The target is an N-acetyltransferase domain-containing protein from Fusobacteriales.

Target sequence: MFHKFEGKYDKIILEPLKKEDIEDLRLLRNKKENRECFIYQKEISKEEQEKWFEKYLEKETDIMFVVSLKEDKRPIGYVALYDIDNEKKTCEFGRIIVDKTKVLEKGIGAQITKCCCDIGFEKLGMNMIYLEVFSDNIPALKTYLKVGFIERKRYIKNDKEIIYMEYFK

Starting binder sequence: MSNTEQLKLYKEAYEMLDSKEEYKNFARGLRKFIEIAIAEGEKDSPNFREDAEEFLKTVEEKIKELEK

Every structure and outcome described here is a computational prediction, and none is an experimental measurement.

The first design applies E5D and N25R to the starting binder, which serves as the template, and predicted affinity falls sharply. Position 5, in helix 1, makes no lasting contact with either side chain. In helix 2, N25 only grazes the target, whereas arginine rests against target K114, forms a salt bridge with D118 and hydrogen bonds to Y167. However, binder L9 loses its packing against target L141 and K142, so the new polar contacts may come at the expense of helix 1.

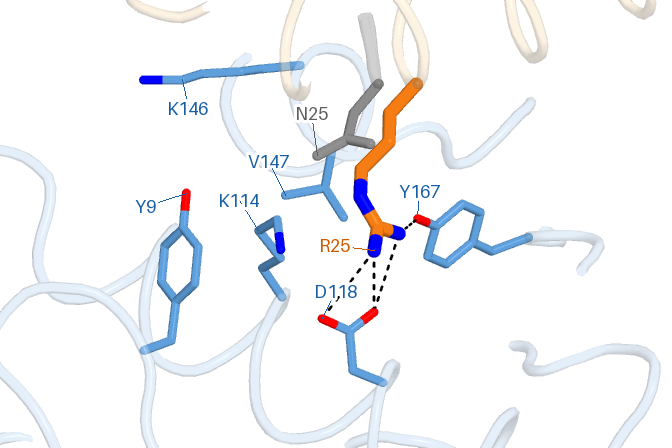
N25R near target K114, D118 and Y167, with the old side chain gray, the new one orange and target residues blue. Each close-up shows one of several predicted models, with close polar atoms joined by dashes; only those that persist from model to model count as bonds in the text.

With E22A and R28I, both in helix 2, predicted affinity again drops steeply. In the template, E22 forms a salt bridge with target K146, and R28 hydrogen bonds to the backbone of target F168 and K169. Neither hydrophobic replacement can supply such bonds, a plausible reason why the variant cannot be placed reliably on the target.

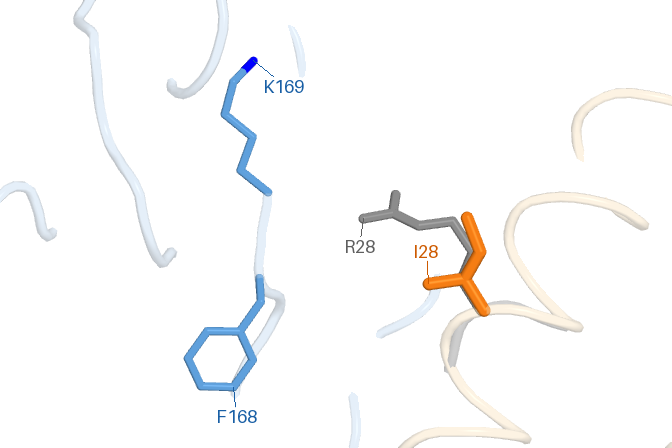
R28I, overlaid on the template's pose, beside target F168 and K169.

Combining A13E and K32V brings a large fall in predicted affinity. A13 in helix 1 lies against target K142, while K32 in helix 2 leans on target I150 and F168. The new binding mode is uncertain. Glutamate may be awkward in so close a space despite the nearby positive charge, and valine may be too short to replace the lysine's hydrocarbon stem.

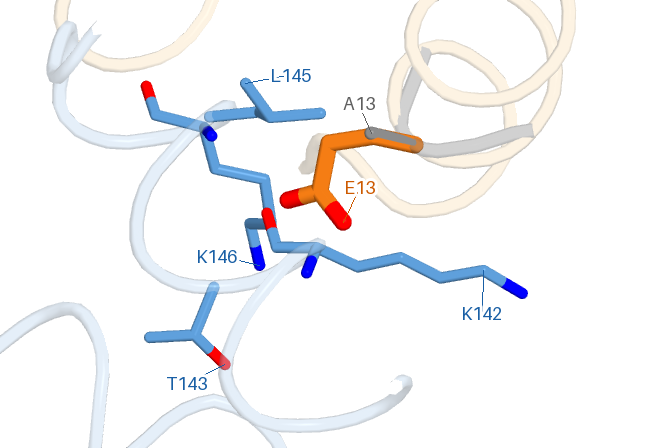
A13E, overlaid on the template's pose, near target K142, L145 and K146.

L9M with E22R lowers predicted affinity greatly. The template's L9 nestles among L141, K142 and L145 on a target helix. Methionine keeps the hydrophobic character but changes the shape, and arginine puts a positive charge where E22 paired with target K146. Repulsion is a reasonable suspect, although no dependable complex emerges to show it.

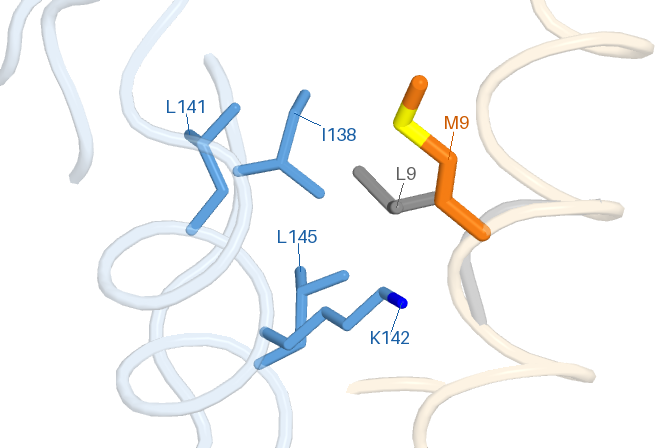
L9M, overlaid on the template's pose, among target L141, K142 and L145.

The next design carries L9Y and R28K, and its predicted affinity is far lower. The tyrosine merely brushes target L145, suggesting that its ring fits the leucine's site poorly. K28 keeps the hydrogen bond to target F168 but only rests against K169. Binder A13 and K32 lose their packing on target K142 and I150, respectively. New contacts, from binder F33 to target I150 and a salt bridge from binder E40 to target R152, evidently do not compensate.

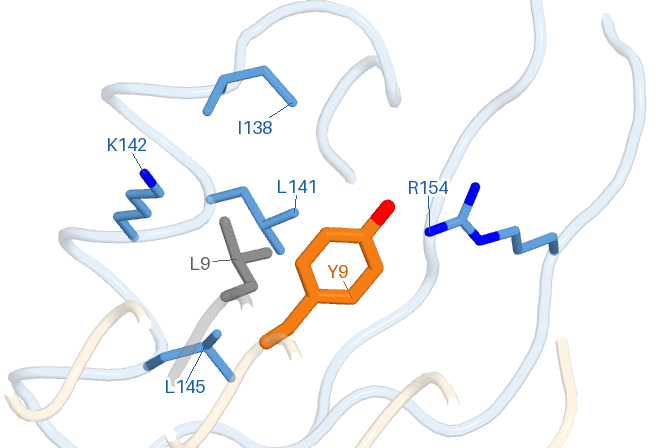
L9Y beside target L141, K142 and L145.

After M1K and L17E, predicted affinity falls a long way. Both are loop positions, where M1 lies against target R154 and L17 against target K146. Each substitution exchanges a hydrophobic side chain for a charged one, and the lysine could be repelled by R154, but the variant's placement is too uncertain to tell.

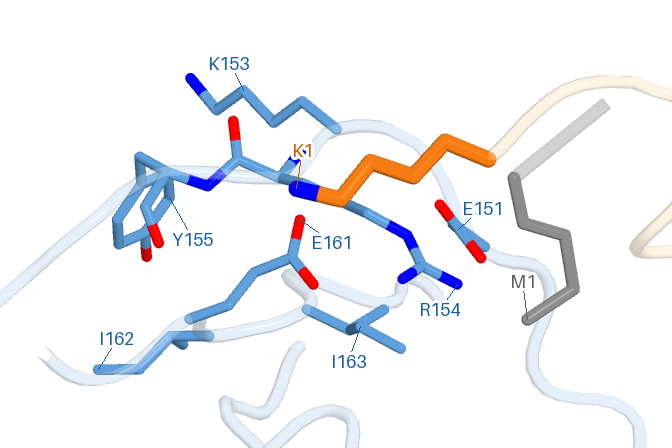
M1K, overlaid on the template's pose, near target E151 and R154.

Pairing A13T with E21G raises predicted affinity. Threonine keeps the alanine's contact with target K142 and also reaches K146, so a modest increase in size may fill this space better. Glycine, in helix 2, gives up the packing of E21 on target Y9 and its salt bridge with K114. Those contacts appear dispensable, though the gain cannot be assigned to either substitution alone. This design becomes the template.

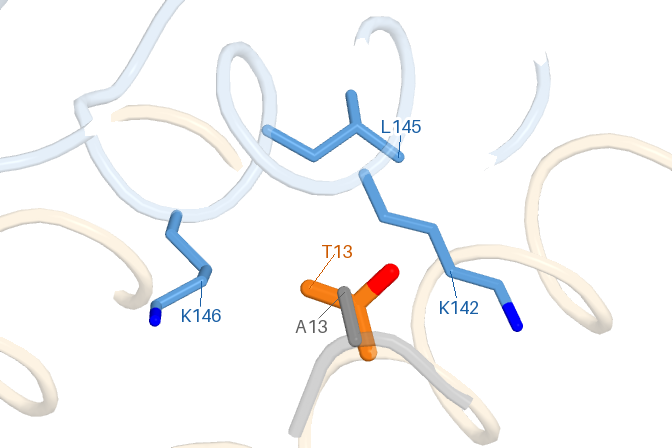
A13T next to target K142, L145 and K146.

Y10R and M16K, both in helix 1, cut predicted affinity severely. Y10 covers target L145, and M16 lies along target K142. The substitutions bring positive charge toward a lysine-rich helix while removing hydrophobic surface, which may be why no trustworthy arrangement is found.

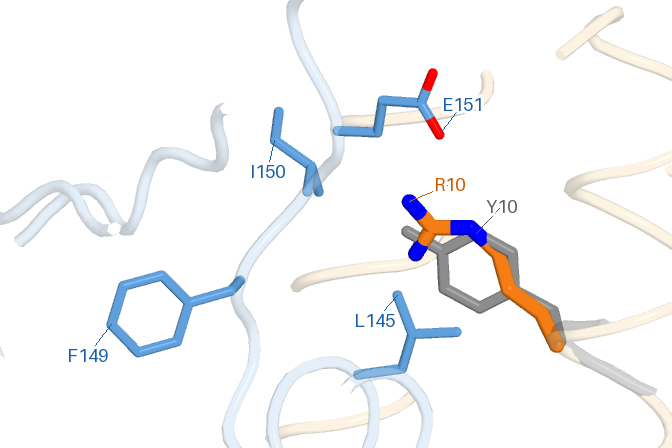
Y10R, overlaid on the template's pose, near target L145, F149 and I150.

When G29Q and I36Q are introduced into helix 2, the fall in predicted affinity is large. G29 sits at the edge of contact with target G148 and I150, and I36 rests on target R152. The variant's position is unresolved. Glutamine could crowd the gap that glycine leaves, or be a poor substitute for the isoleucine's nonpolar surface.

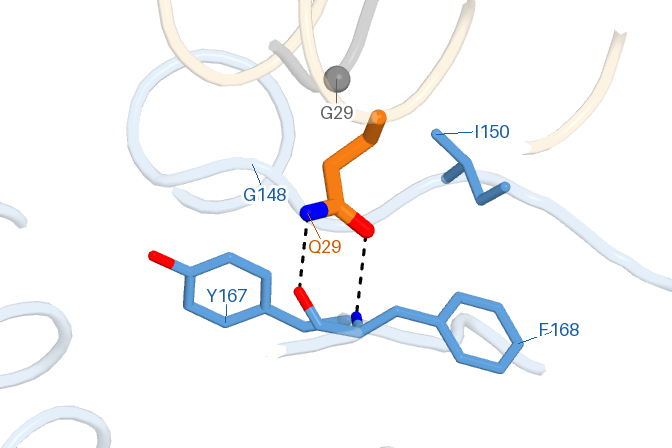
G29Q near target G148 and I150.

Predicted affinity after G21Q and N47T rises. Glutamine just reaches target Y9, where glycine had no persistent contact, and loop position 47 engages the target neither before nor after. The contacts do not explain the gain, although glutamine generally supports a helix better than glycine. Both substitutions pass into the template.

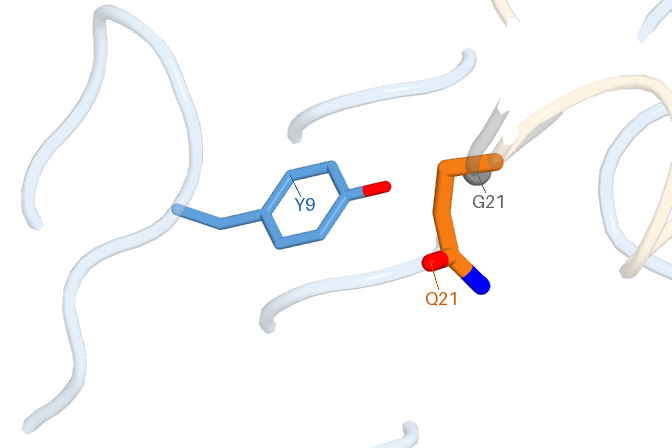
G21Q beside target Y9.

The design with M1S and R28H shows a rise in predicted affinity. Position 1 trades its packing on target R154 for a hydrogen bond with E151 that involves backbone. Histidine retains the bond to the backbone of target F168 and loses the one to K169. K28 also kept the F168 bond, so that bond alone does not ensure a favorable prediction. The pair is carried forward in the new template.

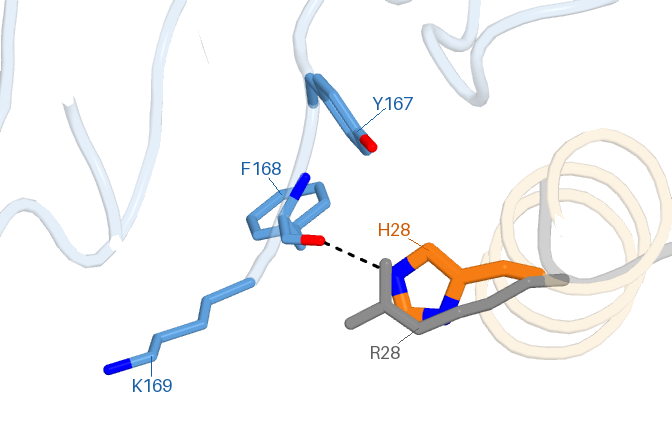
R28H beside target F168 and K169.

S1D together with N25R makes predicted affinity fall. Aspartate loses the serine's bond with target E151, perhaps because the acidic side chains repel. In this template, N25 hydrogen bonds to target Y9 and sits against K114 and V147. Arginine keeps K114 and again engages D118 and Y167, but abandons Y9 and V147. Binder Q21 now bonds to target Y9, and binder E22 adds packing on target K146. Both designs containing R25 thus lose ground despite its salt bridge, though neither tests it alone.

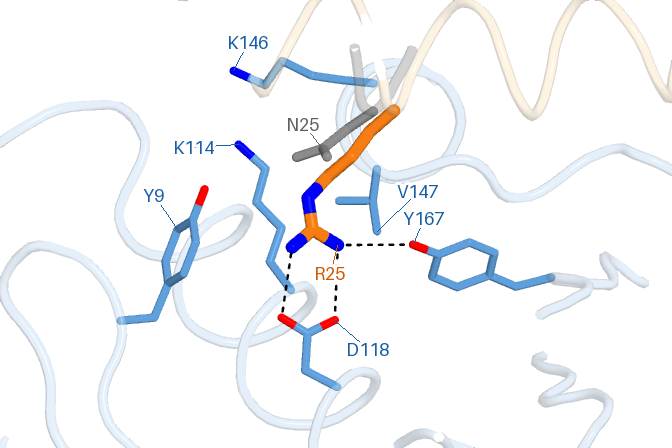
N25R among target Y9, K114, D118, V147 and Y167.

A steep fall in predicted affinity follows S1L and F33E. Leucine only skims target E151 and R154, and the serine's hydrogen bond disappears. E33, in helix 2, lies against target I150 more fully than phenylalanine did, and binder T13 gains contact with target L145. However, the main-chain hydrogen bond between binder F26 and target K146 is lost, which may matter more than the added packing.

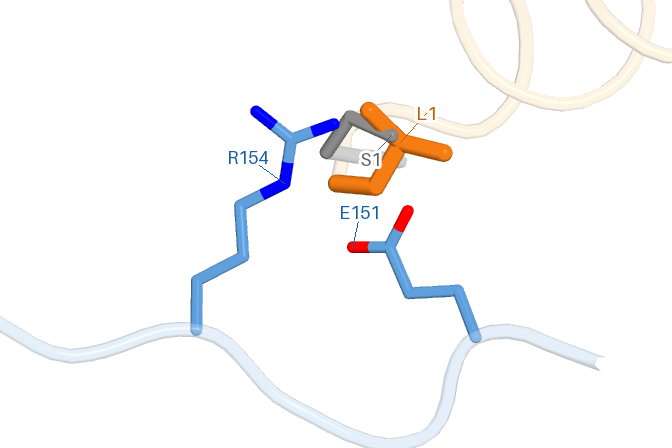
S1L near target E151 and R154.

E12D and G29S send predicted affinity sharply down, and the complex cannot be modelled with confidence. E12 in helix 1 forms a salt bridge with target K142, which the shorter aspartate may struggle to reach. Serine, like glutamine earlier, adds a side chain facing target G148 and I150. Both results would fit a lack of room at position 29, but each includes a second substitution.

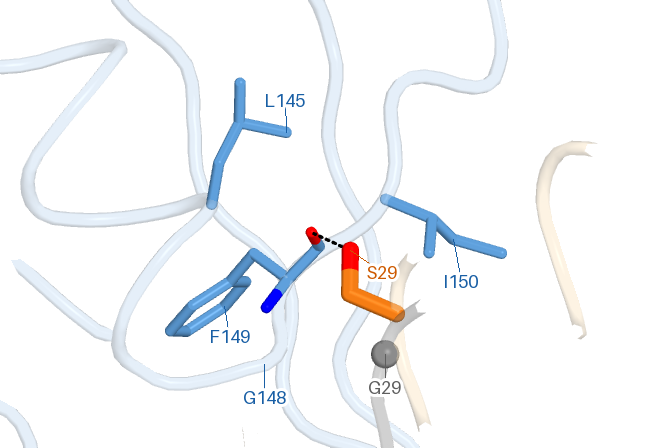
G29S near target G148 and I150.

With M16L and E40Q, predicted affinity is essentially unchanged. Leucine lies against target K142 as methionine does, suggesting that either hydrophobic side chain serves. E40, in helix 2, has only marginal contact with target R152, and glutamine has none that persists. The template is retained.

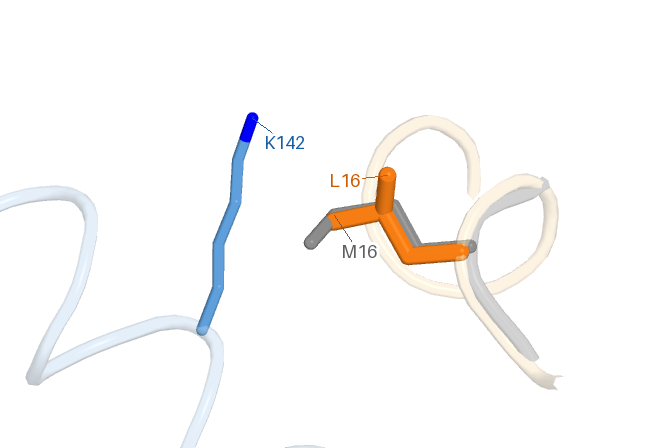
M16L beside target K142.

Introducing Q21M and F26N into helix 2 lowers predicted affinity markedly and leaves the binding mode in doubt. Q21 makes only glancing contact with target Y9, while F26 shares a main-chain hydrogen bond with target K146. Asparagine could in principle make the same bond, so the phenylalanine ring may help hold the backbone in place. An effect of the methionine cannot be excluded.

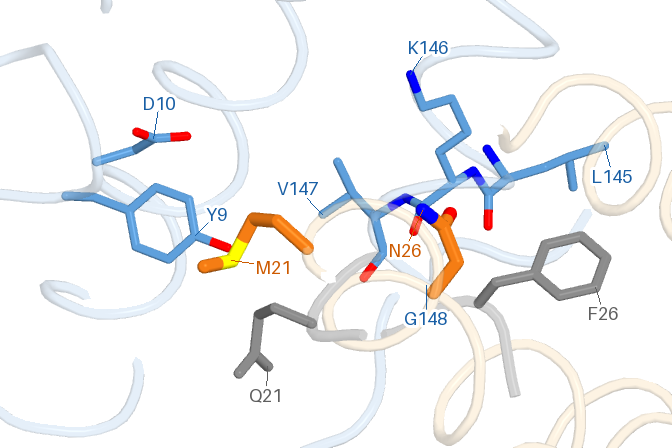
F26N and Q21M, overlaid on the template's pose, near target Y9, K146 and V147.

The best design overall carries M1S, A13T, E21Q, R28H and N47T relative to the start. Its predicted affinity is far higher, and its interface is modelled with confidence.

Final binder sequence: SSNTEQLKLYKETYEMLDSKQEYKNFAHGLRKFIEIAIAEGEKDSPTFREDAEEFLKTVEEKIKELEK

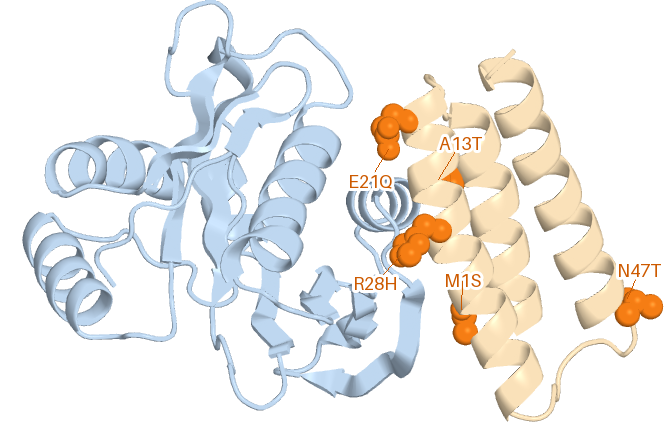
The final complex, with the target pale blue, the binder pale orange and side chains that differ from the start as orange spheres.

The predictions favor a binder that covers the target helix bearing L141, K142, L145 and K146 with mostly nonpolar side chains: L9, Y10, a compact T13, methionine or leucine at 16, and L17. Binder glutamates E12 and E22 pair with target K142 and K146. Helix 2 extends the interface through N25 at target Y9, K114 and V147, the F26 backbone at K146, H28 at the F168 backbone, and the long or hydrophobic side chains of K32 and I36 at I150, F168 and R152. A small polar S1 and Q6 meet target E151.

Because substitutions were made in pairs, the cautions are inferences. The predictions disfavor positive charge facing the target's lysines, replacing L9 or F26, adding a side chain at G29, arginine at 25, and charged residues at position 1. They also discourage gaining a salt bridge at the cost of established packing.